# Antibody Fv substitutions against a clostridial nucleotidyl transferase domain protein

The target is a polymerase nucleotidyl transferase domain-containing protein from Clostridia, possibly a single domain of it: MTSNKKILNPKIWKVTRKYVQRLREKTIPIKTVILFGSQARGTAGEESDIDLLVVVEKLDRNIRETIIDEAYNVSLEEDVDLIALPCDIQEFTSPLFQADAFYRNVQNDGVVIR

The starting antibody Fv is: VH: QVQLVQSGAEVKKPGSSVKVSCKASGYTFLFVYTHWVRQAPGQGLEWMGWILALVDLTQYNEKFKGRVTITADKSTSTAYMELSSLRSEDTAVYYCARVVAGITYWGQGTTVTVSS VL: DIQMTQSPSSLSASVGDRVTITCKASQNIDDYLAWYQQKPGKAPKSLISSMNILVSGVPSRFSGSGSGTDFTLTISSLQPEDFATYFCQQLYRYPLTFGQGTKVEIK

Modelled complex:
Amino acid sequence: MTSNKKILNPKIWKVTRKYVQRLREKTIPIKTVILFGSQARGTAGEESDIDLLVVVEKLDRNIRETIIDEAYNVSLEEDVDLIALPCDIQEFTSPLFQADAFYRNVQNDGVVIR
Amino acid sequence: QVQLVQSGAEVKKPGSSVKVSCKASGYTFLFVYTHWVRQAPGQGLEWMGWILALVDLTQYNEKFKGRVTITADKSTSTAYMELSSLRSEDTAVYYCARVVAGITYWGQGTTVTVSS
Amino acid sequence: DIQMTQSPSSLSASVGDRVTITCKASQNIDDYLAWYQQKPGKAPKSLISSMNILVSGVPSRFSGSGSGTDFTLTISSLQPEDFATYFCQQLYRYPLTFGQGTKVEIK
């Protein structure tokens, strides 16, 4: 399984990196940001969402709101549907999350956004 | 497909440390937890902890508090488990294991014998 | 910690027998339970994940059932290669814990 292959769509890279940079500028304590879903698999259609899992060291109300607000702002600016799922590192590494079908998809298809 | 190869058997004295390696094939190493599990002679299986290289984070069984250290080397797709302050009851076969899509793949095991 | 208790601890059976092994959790673990087979001198091998999902390549004579705290591994018609020790493991809460094992021996 070699899920680190480069995504062929440059717009997806541009948009997701723009988003991550904004979170960094807002001092969001990012552990990792993972693209998943059809965009990560390379099976996306024109109307497909850009799905990001945003894993942070600590998740509070303000951090959650910033993650969601910046996803909305970037979506408007780039005319895309960027969907950000905030998740703290404790939840991300819980036994239940590891066993969840969602994480299996991330293992298979996920692309780390730097 | 998924293959885990562990370092060879070790004979150790009480009070010393042992470091066991587990090399994984492929590039799933980053997204896949590497677990360590041990089995004393004639006994059941005991979970020691895991590492996830994606976030450089570990989780340990409190039973081994302060004696176990799990690390990883991304460049070689190798995980390590170090157990310090060895006692005779630490004599066991040590396994690494990876959970991929709900399926656990096991290394061949490393026998560690602690005797004076 | 969640204790996993298997019964019986050992059993003797003949080829062709139906074998049932139970695993009881000390608290609810939903369906987060796995079953493993281990032969002497060998690493464990996955049989069943998520209580009843058969691992690819495992013969269909193996099945899992149960809910919450009570789980069963069934071998519908025991074969010579099935004489081994079987373990359950809960995957619900840290520390991840195993049952003590059930040894299936030839009669």
């Amino acid at each position: 399984m070699t899920s680190n292959k480069k995504i062929l769509n440059p717009k997806i890279w541009k948009v997701t990196r723009k988003y991550v940079q904004r979170l960094r500028e807002k001092t969001i304590p990012i552990k990792t940001v993972i693209l998943f879903g059809s965009q990560a698999r390379g099976t996306a259609g024109e109307e497909s969402d850009i799905d990001l899992l945003v894993v942070v060291e600590k998740l509070d109300r303000n951090i959650r709101e910033t993650i969601i607000d910046e996803a909305y702002n970037v979506s408007l600016e780039e005319d895309v549907d960027l969907i950000a799922l905030p998740c703290d590192i404790q939840e991300f590494t819980s036994p239940l999350f590891q066993a969840d079908a969602f994480y299996r998809n991330v293992q298979n298809d996920g692309v780390v956004i730097r | 497909q998924v293959q885990l190869v562990q370092s060879g058997a070790e004979v150790k004295k009480p009070g010393s440390s042992v470091k066991v390696s587990c090399k994984a094939s492929g590039y799933t190493f980053l997204f896949v937890y590497t677990h360590w599990v041990r089995q004393a002679p004639g006994q059941g299986l005991e979970w020691m902890g895991w590492i996830l290289a994606l976030v450089d984070l570990t989780q340990y069984n409190e039973k081994f508090k302060g004696r176990v250290t799990i690390t990883a080397d991304k460049s070689t797709s190798t995980a390590y488990m170090e157990l310090s302050s060895l006692r005779s009851e630490d004599t066991a076969v040590y396994y690494c294991a990876r959970v991929v899509a709900g399926i656990t793949y096991w290394g061949q095991g490393t026998t560690v014998t602690v005797s004076s | 910690d969640i204790q996993m208790t298997q019964s019986p601890s050992s059993l003797s059976a003949s080829v062709g027998d139906r074998v049932t092994i139970t695993c009881k959790a000390s608290q609810n673990i939903d369906d987060y339970l796995a079953w493993y087979q281990q032969k002497p001198g060998k690493a464990p091998k996955s049989l069943i994940s998520s209580m009843n999902i058969l691992v690819s390549g495992v013969p269909s004579r193996f099945s899992g059932s149960g809910s919450g705290t009570d789980f069963t591994l069934t071998i519908s018609s025991l074969q010579p290669e099935d004489f081994a020790t079987y373990f359950c493991q809960q995957l619900y809460r840290y520390p991840l814990t195993f049952g003590q094992g059930t040894k299936v021996e030839i009669k």

Numbering is sequential along each chain. All structures and binding outcomes here are computed predictions, with no experimental measurements behind them.

The site is mainly helical, spanning target I89 to D109, and is flanked by strand residues K31, T32, I34 and V112. In the starting design, heavy-chain F31 lies against target I34, V106, Q107, G110 and V112, while CDR-H2 covers K31, T32, I89, F92 and T93. The CDR-H3 backbone hydrogen-bonds to target Q107, and the light chain meets the stretch from T93 to A99. Each trial modifies the running best, initially the starting design.

Trial 1. For binding to the target, heavy-chain T28I, L52I, V55Y and L57P together are predicted to be strongly detrimental. The variant has no reliable placement, so its contacts are unknown. In CDR-H2, heavy-chain V55 originally rests against target K31, T32 and I89, and heavy-chain L57 against I89. A bulky tyrosine and a backbone-constraining proline may distort this fit.

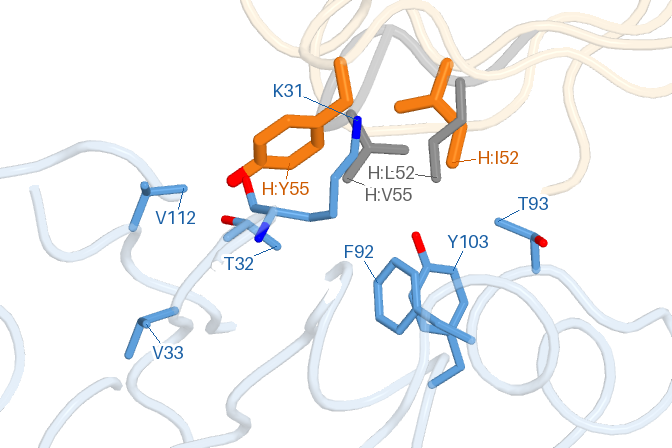
Heavy-chain V55Y and L52I, overlaid on the earlier pose near target K31, T32, F92 and T93, with old side chains gray, new ones orange and target residues blue. Each close-up shows one of several predicted models, with close polar atoms joined by dashes; the discussion ignores those that don't recur across predictions.

Trial 2. Incorporating heavy-chain H35Y with light-chain R93I, Y94N and L96M is expected to reduce affinity sharply. No dependable pose emerges. In the running best, light-chain Y94 in CDR-L3 hydrogen-bonds to target Q98 and the T93 backbone and covers S94 and P95. Asparagine retains polarity but lacks the ring and its reach, a plausible contributor to the decline.

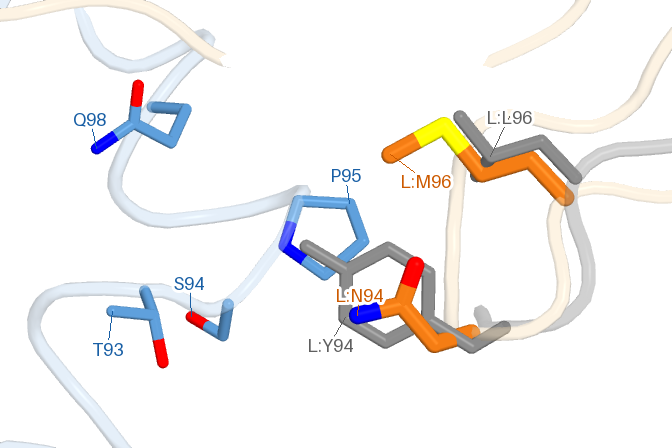
Light-chain Y94N and L96M beside target T93, S94, P95 and Q98.

Trial 3. The combination of heavy-chain Y27W, V32I, Y33I and L57F is probably neutral for predicted binding. Isoleucine at heavy-chain 33 keeps contact with target Q98 but gives up the tyrosine's contact with Y103 and hydrogen bond to the F92 backbone. Heavy-chain F57 reaches target Q90 as well as I89, possibly offsetting this. The tyrosine appears dispensable, but the running best stays unchanged.

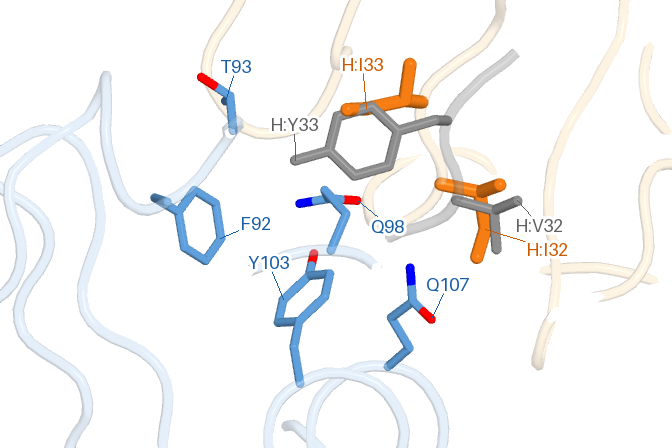
Heavy-chain Y33I and V32I near target F92, Q98, Y103 and Q107.

Trial 4. With heavy-chain Y27L, F31T and V100R and light-chain Y32W, the binder is predicted to be far looser than the running best. Its position on the target is uncertain. Threonine at heavy-chain 31, in CDR-H1, offers much less nonpolar surface than phenylalanine to target I34, V106 and V112. The larger tryptophan at light-chain 32 may also fit poorly against target L96 and A99.

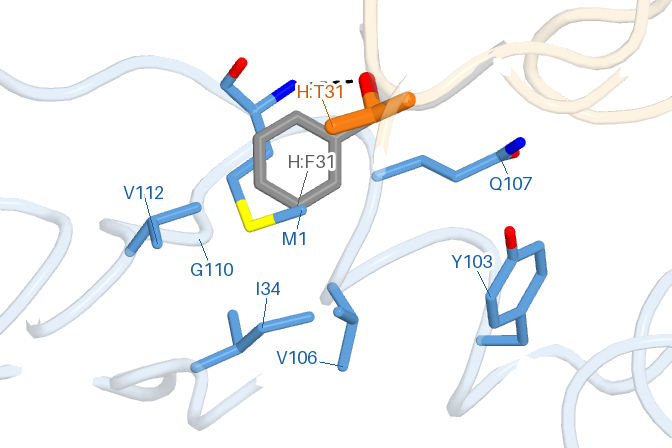
Heavy-chain F31T near target I34, V106, Q107 and V112.

Trial 5. For the variant with heavy-chain L30M and V100F and light-chain Y94L and L96V, predicted binding deteriorates greatly. The complex cannot be modelled with confidence. Both light-chain positions originally touch target P95. Leucine cannot make the tyrosine's side-chain hydrogen bonds, and valine shortens the other contact, so remaining hydrophobic may not be enough here.

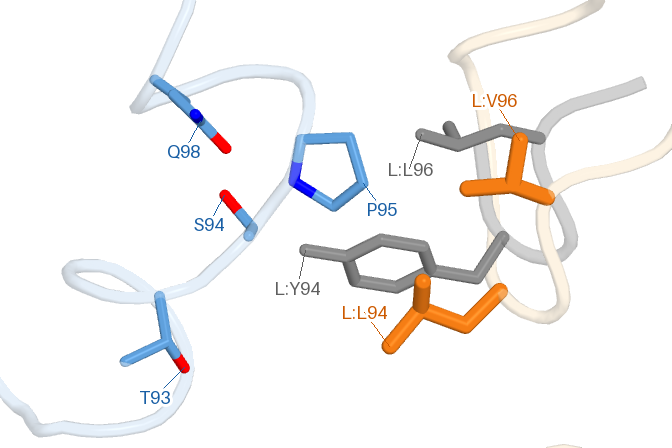
Light-chain Y94L and L96V beside target T93, P95 and Q98.

Trial 6. For binding, heavy-chain T28Y, F31H and W50L with light-chain L96Y are computed to be highly detrimental. No trustworthy arrangement is found. Histidine brings polarity to the largely nonpolar surroundings of heavy-chain 31, and leucine removes the broad heavy-chain W50 ring from target T93. Either could contribute.

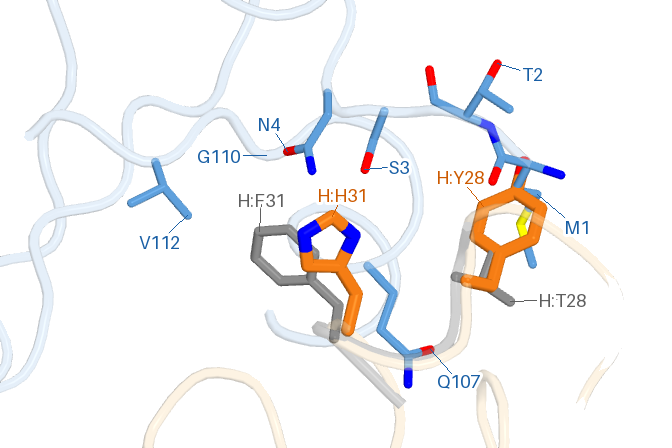
Heavy-chain F31H and T28Y, overlaid on the earlier pose near target M1 to N4, Q107 and V112.

Trial 7. Incorporating heavy-chain F31V, H35M and G102D with light-chain Y94V is predicted to reduce affinity substantially. The pose is unresolved. Short, branched valines replace two well-engaged rings, one facing target I34 and V112 and the other P95, and may not reach those surfaces. Heavy-chain D102 also puts a charge into CDR-H3.

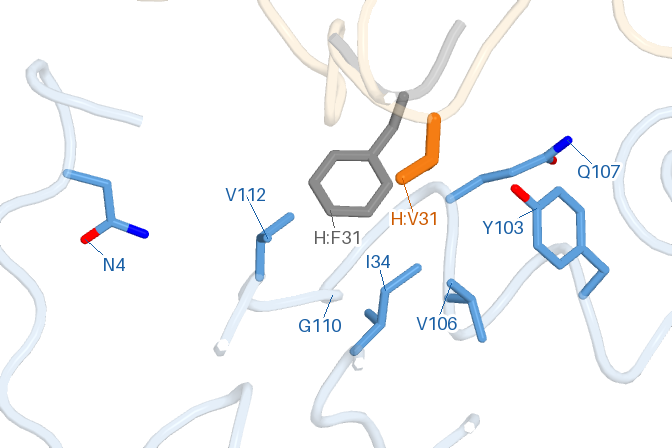
Heavy-chain F31V near target I34, Y103, V106 and V112.

Trial 8. The combination of heavy-chain T28K, V32F, Y33Q and V100A probably gives a better binder, according to the prediction. Heavy-chain K28 hydrogen-bonds to the backbone of target N108 and G110, where threonine had no stable contact; lysine's long, positively charged side chain suits exposed carbonyls. Heavy-chain F32 lies against target Q107, which valine only grazed. Heavy-chain Q33 keeps the Q98 contact and bonds to the target backbone at T93 instead of F92.

Hydrogen bonds from heavy-chain A101 to target Q107 and light-chain Y94 to target Q98 disappear, as they also do in trial 3. The gains appear to outweigh this, though no substitution is isolated. All four carry forward.

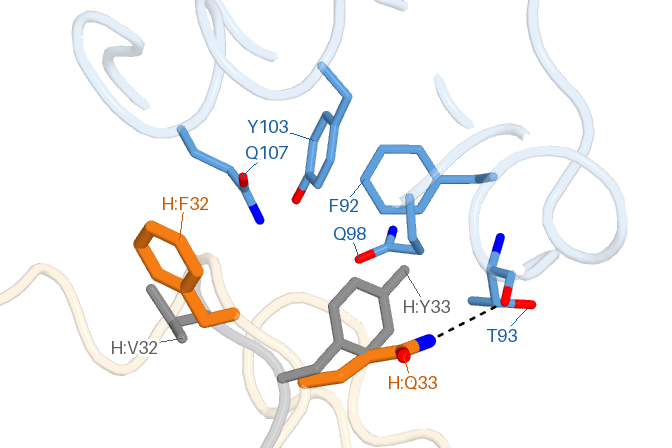
Heavy-chain Y33Q and V32F near target F92, T93, Q98 and Q107.

Trial 9. With heavy-chain F31L, V99Y, A100Q and A101G, the binder is expected to be tighter than the running best. Heavy-chain L31 preserves the phenylalanine's contacts, including backbone hydrogen bonds to target Y103 and Q107, so a ring is not required there. In CDR-H3, heavy-chain Y99 gains contact with target Q98 and a backbone hydrogen bond to Q107. Heavy-chain Q100 extends along target R104 and Q107, hydrogen-bonding to N108 and the R104 backbone, which alanine's side chain cannot do.

Heavy-chain G101 makes less contact than alanine but may leave useful room, since light-chain S49 and S50 now bond to target R104 and the A99 backbone, respectively. Although heavy-chain K28 and Q33 lose their bonds to target N108 and T93, this variant becomes the running best.

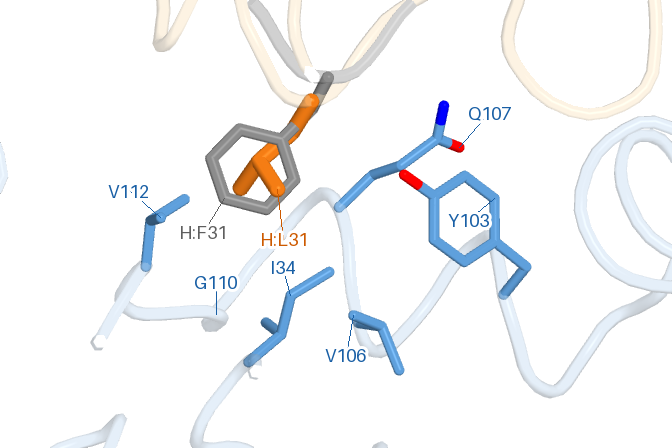
Heavy-chain F31L near target I34, Y103, Q107 and V112.

Trial 10. For the variant with heavy-chain F32W, L52F and Y99H and light-chain L91F, predicted binding deteriorates. Heavy-chain W32 adds a hydrogen bond to the target Q107 backbone, and heavy-chain F52 extends from target F92 to I89 and T93. However, heavy-chain H99 only brushes target Q98 and loses the Q107 bond, while heavy-chain L31 and Q100 lose bonds to target Y103 and R104. The larger rings may gain local contact at their neighbors' expense.

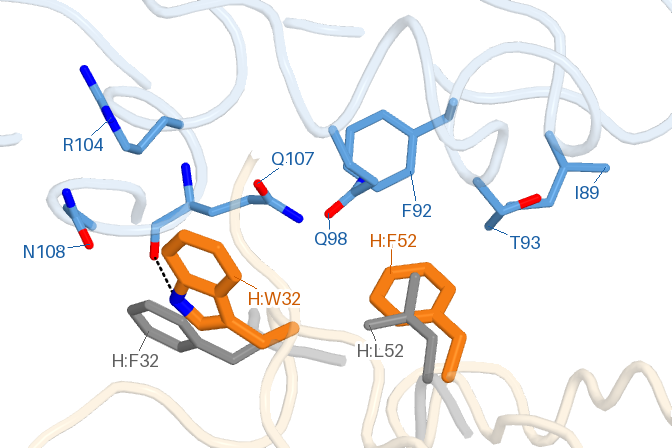
Heavy-chain L52F and F32W near target I89, F92, T93 and Q107.

Trial 11. For binding, heavy-chain L31Y and L54F with light-chain Y32R and Y94W are predicted to be severely detrimental. Heavy-chain Y31 keeps its backbone bonds but loses target I34 and G110, and heavy-chain F54 loses V112. Light-chain R32 retains target L96 but loses A99 and a hydrogen bond to D100. Light-chain W94 still covers target P95 without bonding to T93. CDR-H3 bonds also lapse, suggesting that the bulkier residues disturb the overall fit.

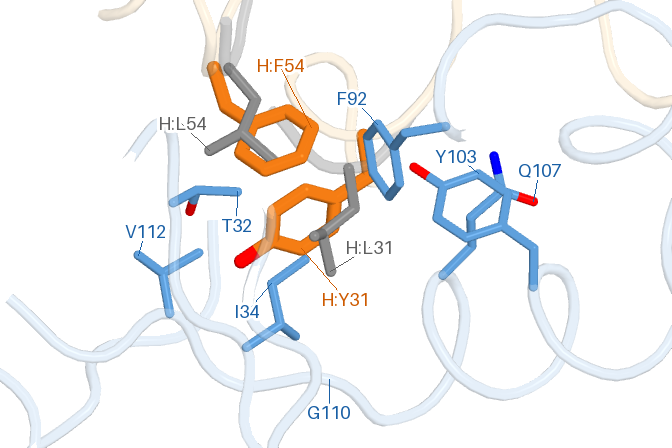
Heavy-chain L31Y and L54F near target T32, I34, F92 and V112.

Trial 12. Incorporating heavy-chain W50F, L54M and G101L with light-chain Y92I is expected to lower affinity greatly. No reliable complex results. The substitutions shrink the side chains facing target T93 and L96 and reshape the one among T32, I34, F92 and V112. Leucine at heavy-chain 101 may also crowd target A99 and R104.

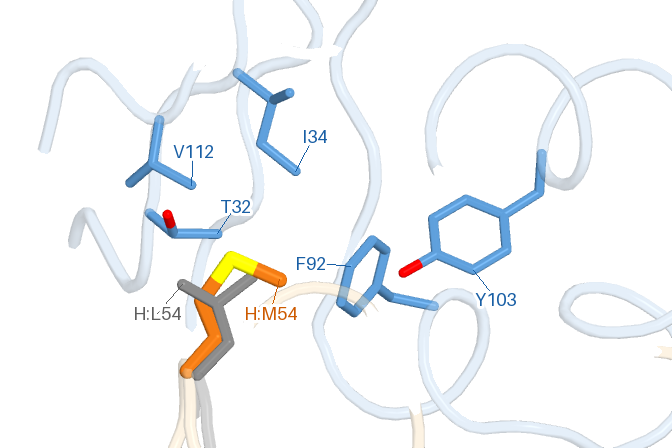
Heavy-chain L54M among target T32, I34, F92 and V112.

Trial 13. The combination of heavy-chain L31H and G101N with light-chain I53V and L91M is probably a much worse binder by computation. Heavy-chain H31 bonds to the target Q107 backbone but loses I34 and the Y103 bond. Heavy-chain N101 fills space against target A99 and R104, while light-chain S49 and S50 lose their bonds to these same residues. This supports the inference that heavy-chain 101 should stay small.

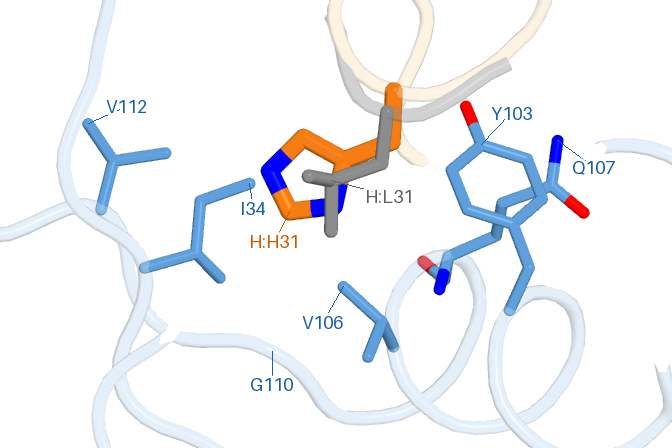
Heavy-chain L31H near target I34, Y103, Q107 and G110.

Trial 14. With heavy-chain L30I and T58A and light-chain V55Q and L91Y, the binder is predicted to be tighter than the running best. Light-chain Y91 rests against target A99, which leucine only skimmed, as did phenylalanine and methionine in trials 10 and 13. Heavy-chain I30 just reaches target V112. Heavy-chain A58 and light-chain Q55 make no lasting contact, so contacts do not explain any effect they have.

Elsewhere, heavy-chain K28 and Q33 regain bonds to target N108 and T93, and heavy-chain Y99 bonds to the P95 backbone. Heavy-chain K28 and L31 lose target G110, and the latter also loses I34. The benefit cannot be assigned to one substitution, and all four carry forward.

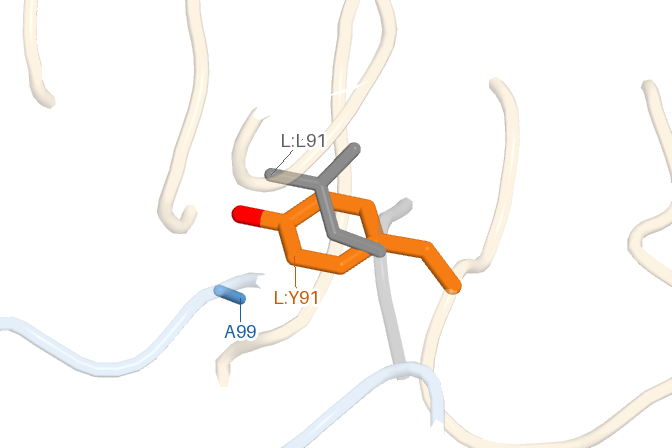
Light-chain L91Y beside target A99.

Trial 15. For the variant with heavy-chain K28D, L54Y, Q100D and G101Q, predicted binding deteriorates sharply. The antibody adopts a different pose. Heavy-chain Y54 meets target D51, I83 and L85 instead of T32, F92 and V112. Heavy-chain D100 leaves target R104 and Q107 for a salt bridge with R64, near the like-charged E91. These new contacts apparently do not compensate for the original interface.

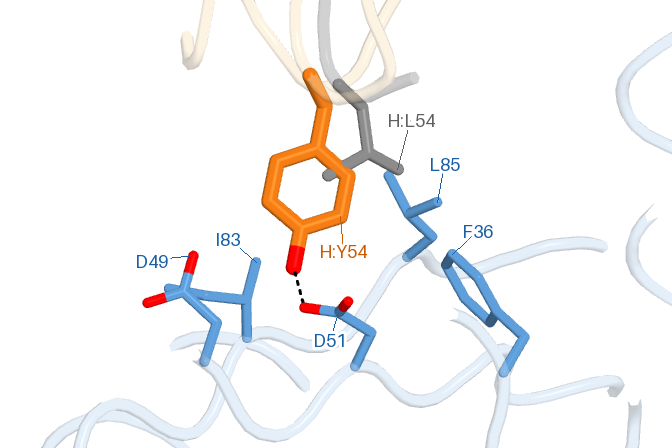
Heavy-chain L54Y near target D51, I83 and L85, with the earlier binder overlaid on the variant's pose.

Trial 16. For binding, heavy-chain L52I and L54Y with light-chain Y32E and L96K are computed to be strongly detrimental. The variant cannot be placed with confidence. Light-chain Y32 and L96 previously lay against target L96 and P95, respectively, and charged replacements would suit these nonpolar partners poorly. Both heavy-chain substitutions also alter the surface facing target F92.

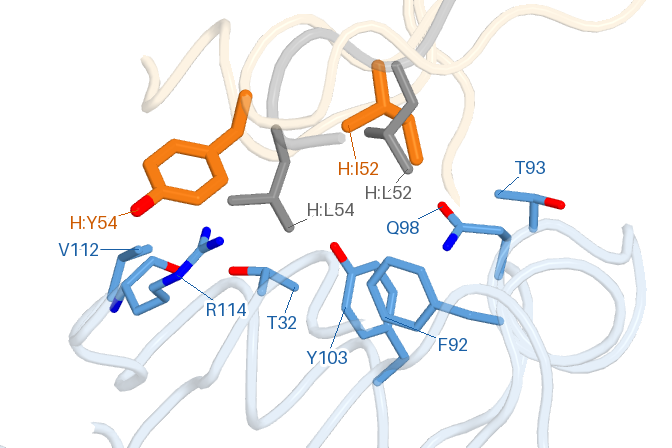
Heavy-chain L54Y and L52I, overlaid on the earlier pose near target T32, F92 and V112.

Trial 17. Incorporating heavy-chain F32L, L52M and V55D with light-chain L96F is predicted to reduce affinity considerably. No settled pose is obtained. Aspartate at heavy-chain 55 might pair with target K31, but it would also put a charge where valine touches I89. Heavy-chain F32L removes the ring lying against target Q107, another possible cost.

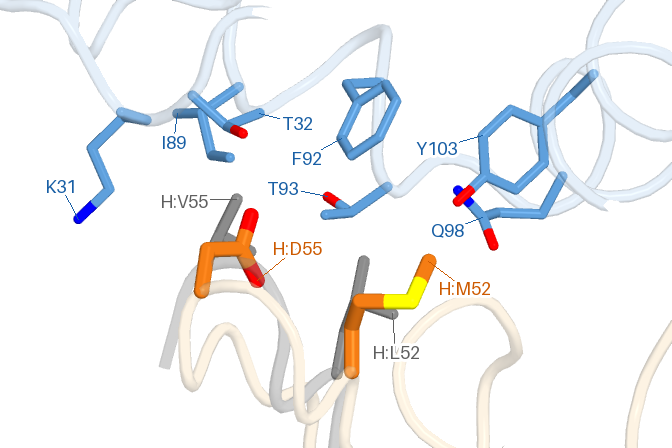
Heavy-chain V55D and L52M, overlaid on the earlier pose near target K31, I89 and F92.

Trial 18. The combination of heavy-chain L31N and Q33L with light-chain R93N and Y94I is probably a far worse binder in the prediction. Its placement is unreliable. Heavy-chain Q33 and light-chain Y94 both hydrogen-bond to the target T93 backbone in the running best, and neither aliphatic replacement can do so through its side chain. Asparagine also makes heavy-chain 31 polar.

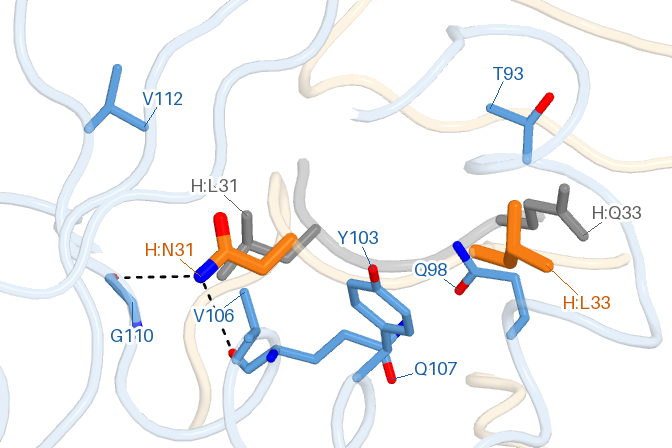
Heavy-chain L31N and Q33L near target T93, Q98, Y103 and Q107.

The best design overall comes from trial 14 and includes the substitutions of trials 8 and 9. It is predicted to bind far better than the start, with a confidently modelled interface.

Its sequence is: VH: QVQLVQSGAEVKKPGSSVKVSCKASGYKFILFQTHWVRQAPGQGLEWMGWILALVDLAQYNEKFKGRVTITADKSTSTAYMELSSLRSEDTAVYYCARYQGGITYWGQGTTVTVSS VL: DIQMTQSPSSLSASVGDRVTITCKASQNIDDYLAWYQQKPGKAPKSLISSMNILQSGVPSRFSGSGSGTDFTLTISSLQPEDFATYFCQQYYRYPLTFGQGTKVEIK

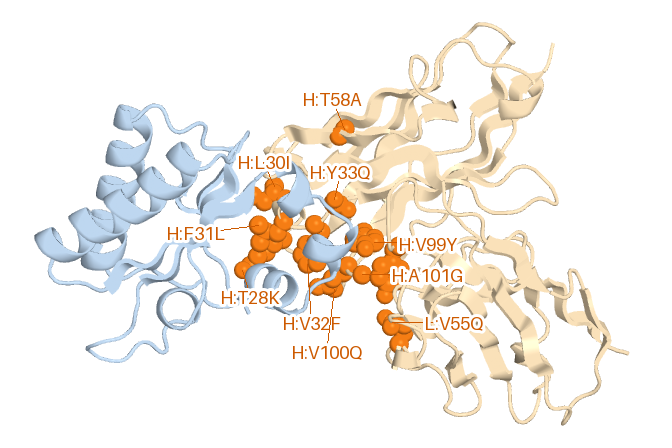
The whole final complex, with the target pale blue, the binder pale orange and side chains that differ from the start as orange spheres.

Because substitutions are tested in groups, preferences at individual positions are inferences. Along target R104 to N108, the predictions favor leucine or phenylalanine at heavy-chain 31, whose backbone bonds to Y103 and Q107, with phenylalanine at 32. They also favor long hydrogen-bonding side chains at heavy-chain 28 and 100, lysine and glutamine, although the lysine lies near the like-charged target K6.

Along target T93 to A99, the predictions favor tyrosines at heavy-chain 99 and light-chain 32, 91, 92 and 94, with leucine at light-chain 96 and glutamine at heavy-chain 33. These cover target P95, L96 and A99 and bond to exposed backbone. Around target T32, I89, F92 and T93, they favor heavy-chain W50 and aliphatic residues at 52, 54, 55 and 57, with phenylalanine apparently tolerated at 57.

The predictions disfavor small or polar residues at heavy-chain 31, anything larger than alanine at heavy-chain 101, rings at heavy-chain 54, and charges facing the nonpolar patches. Every variant that replaces light-chain Y94 or L96 is predicted to bind far worse, so both are best retained.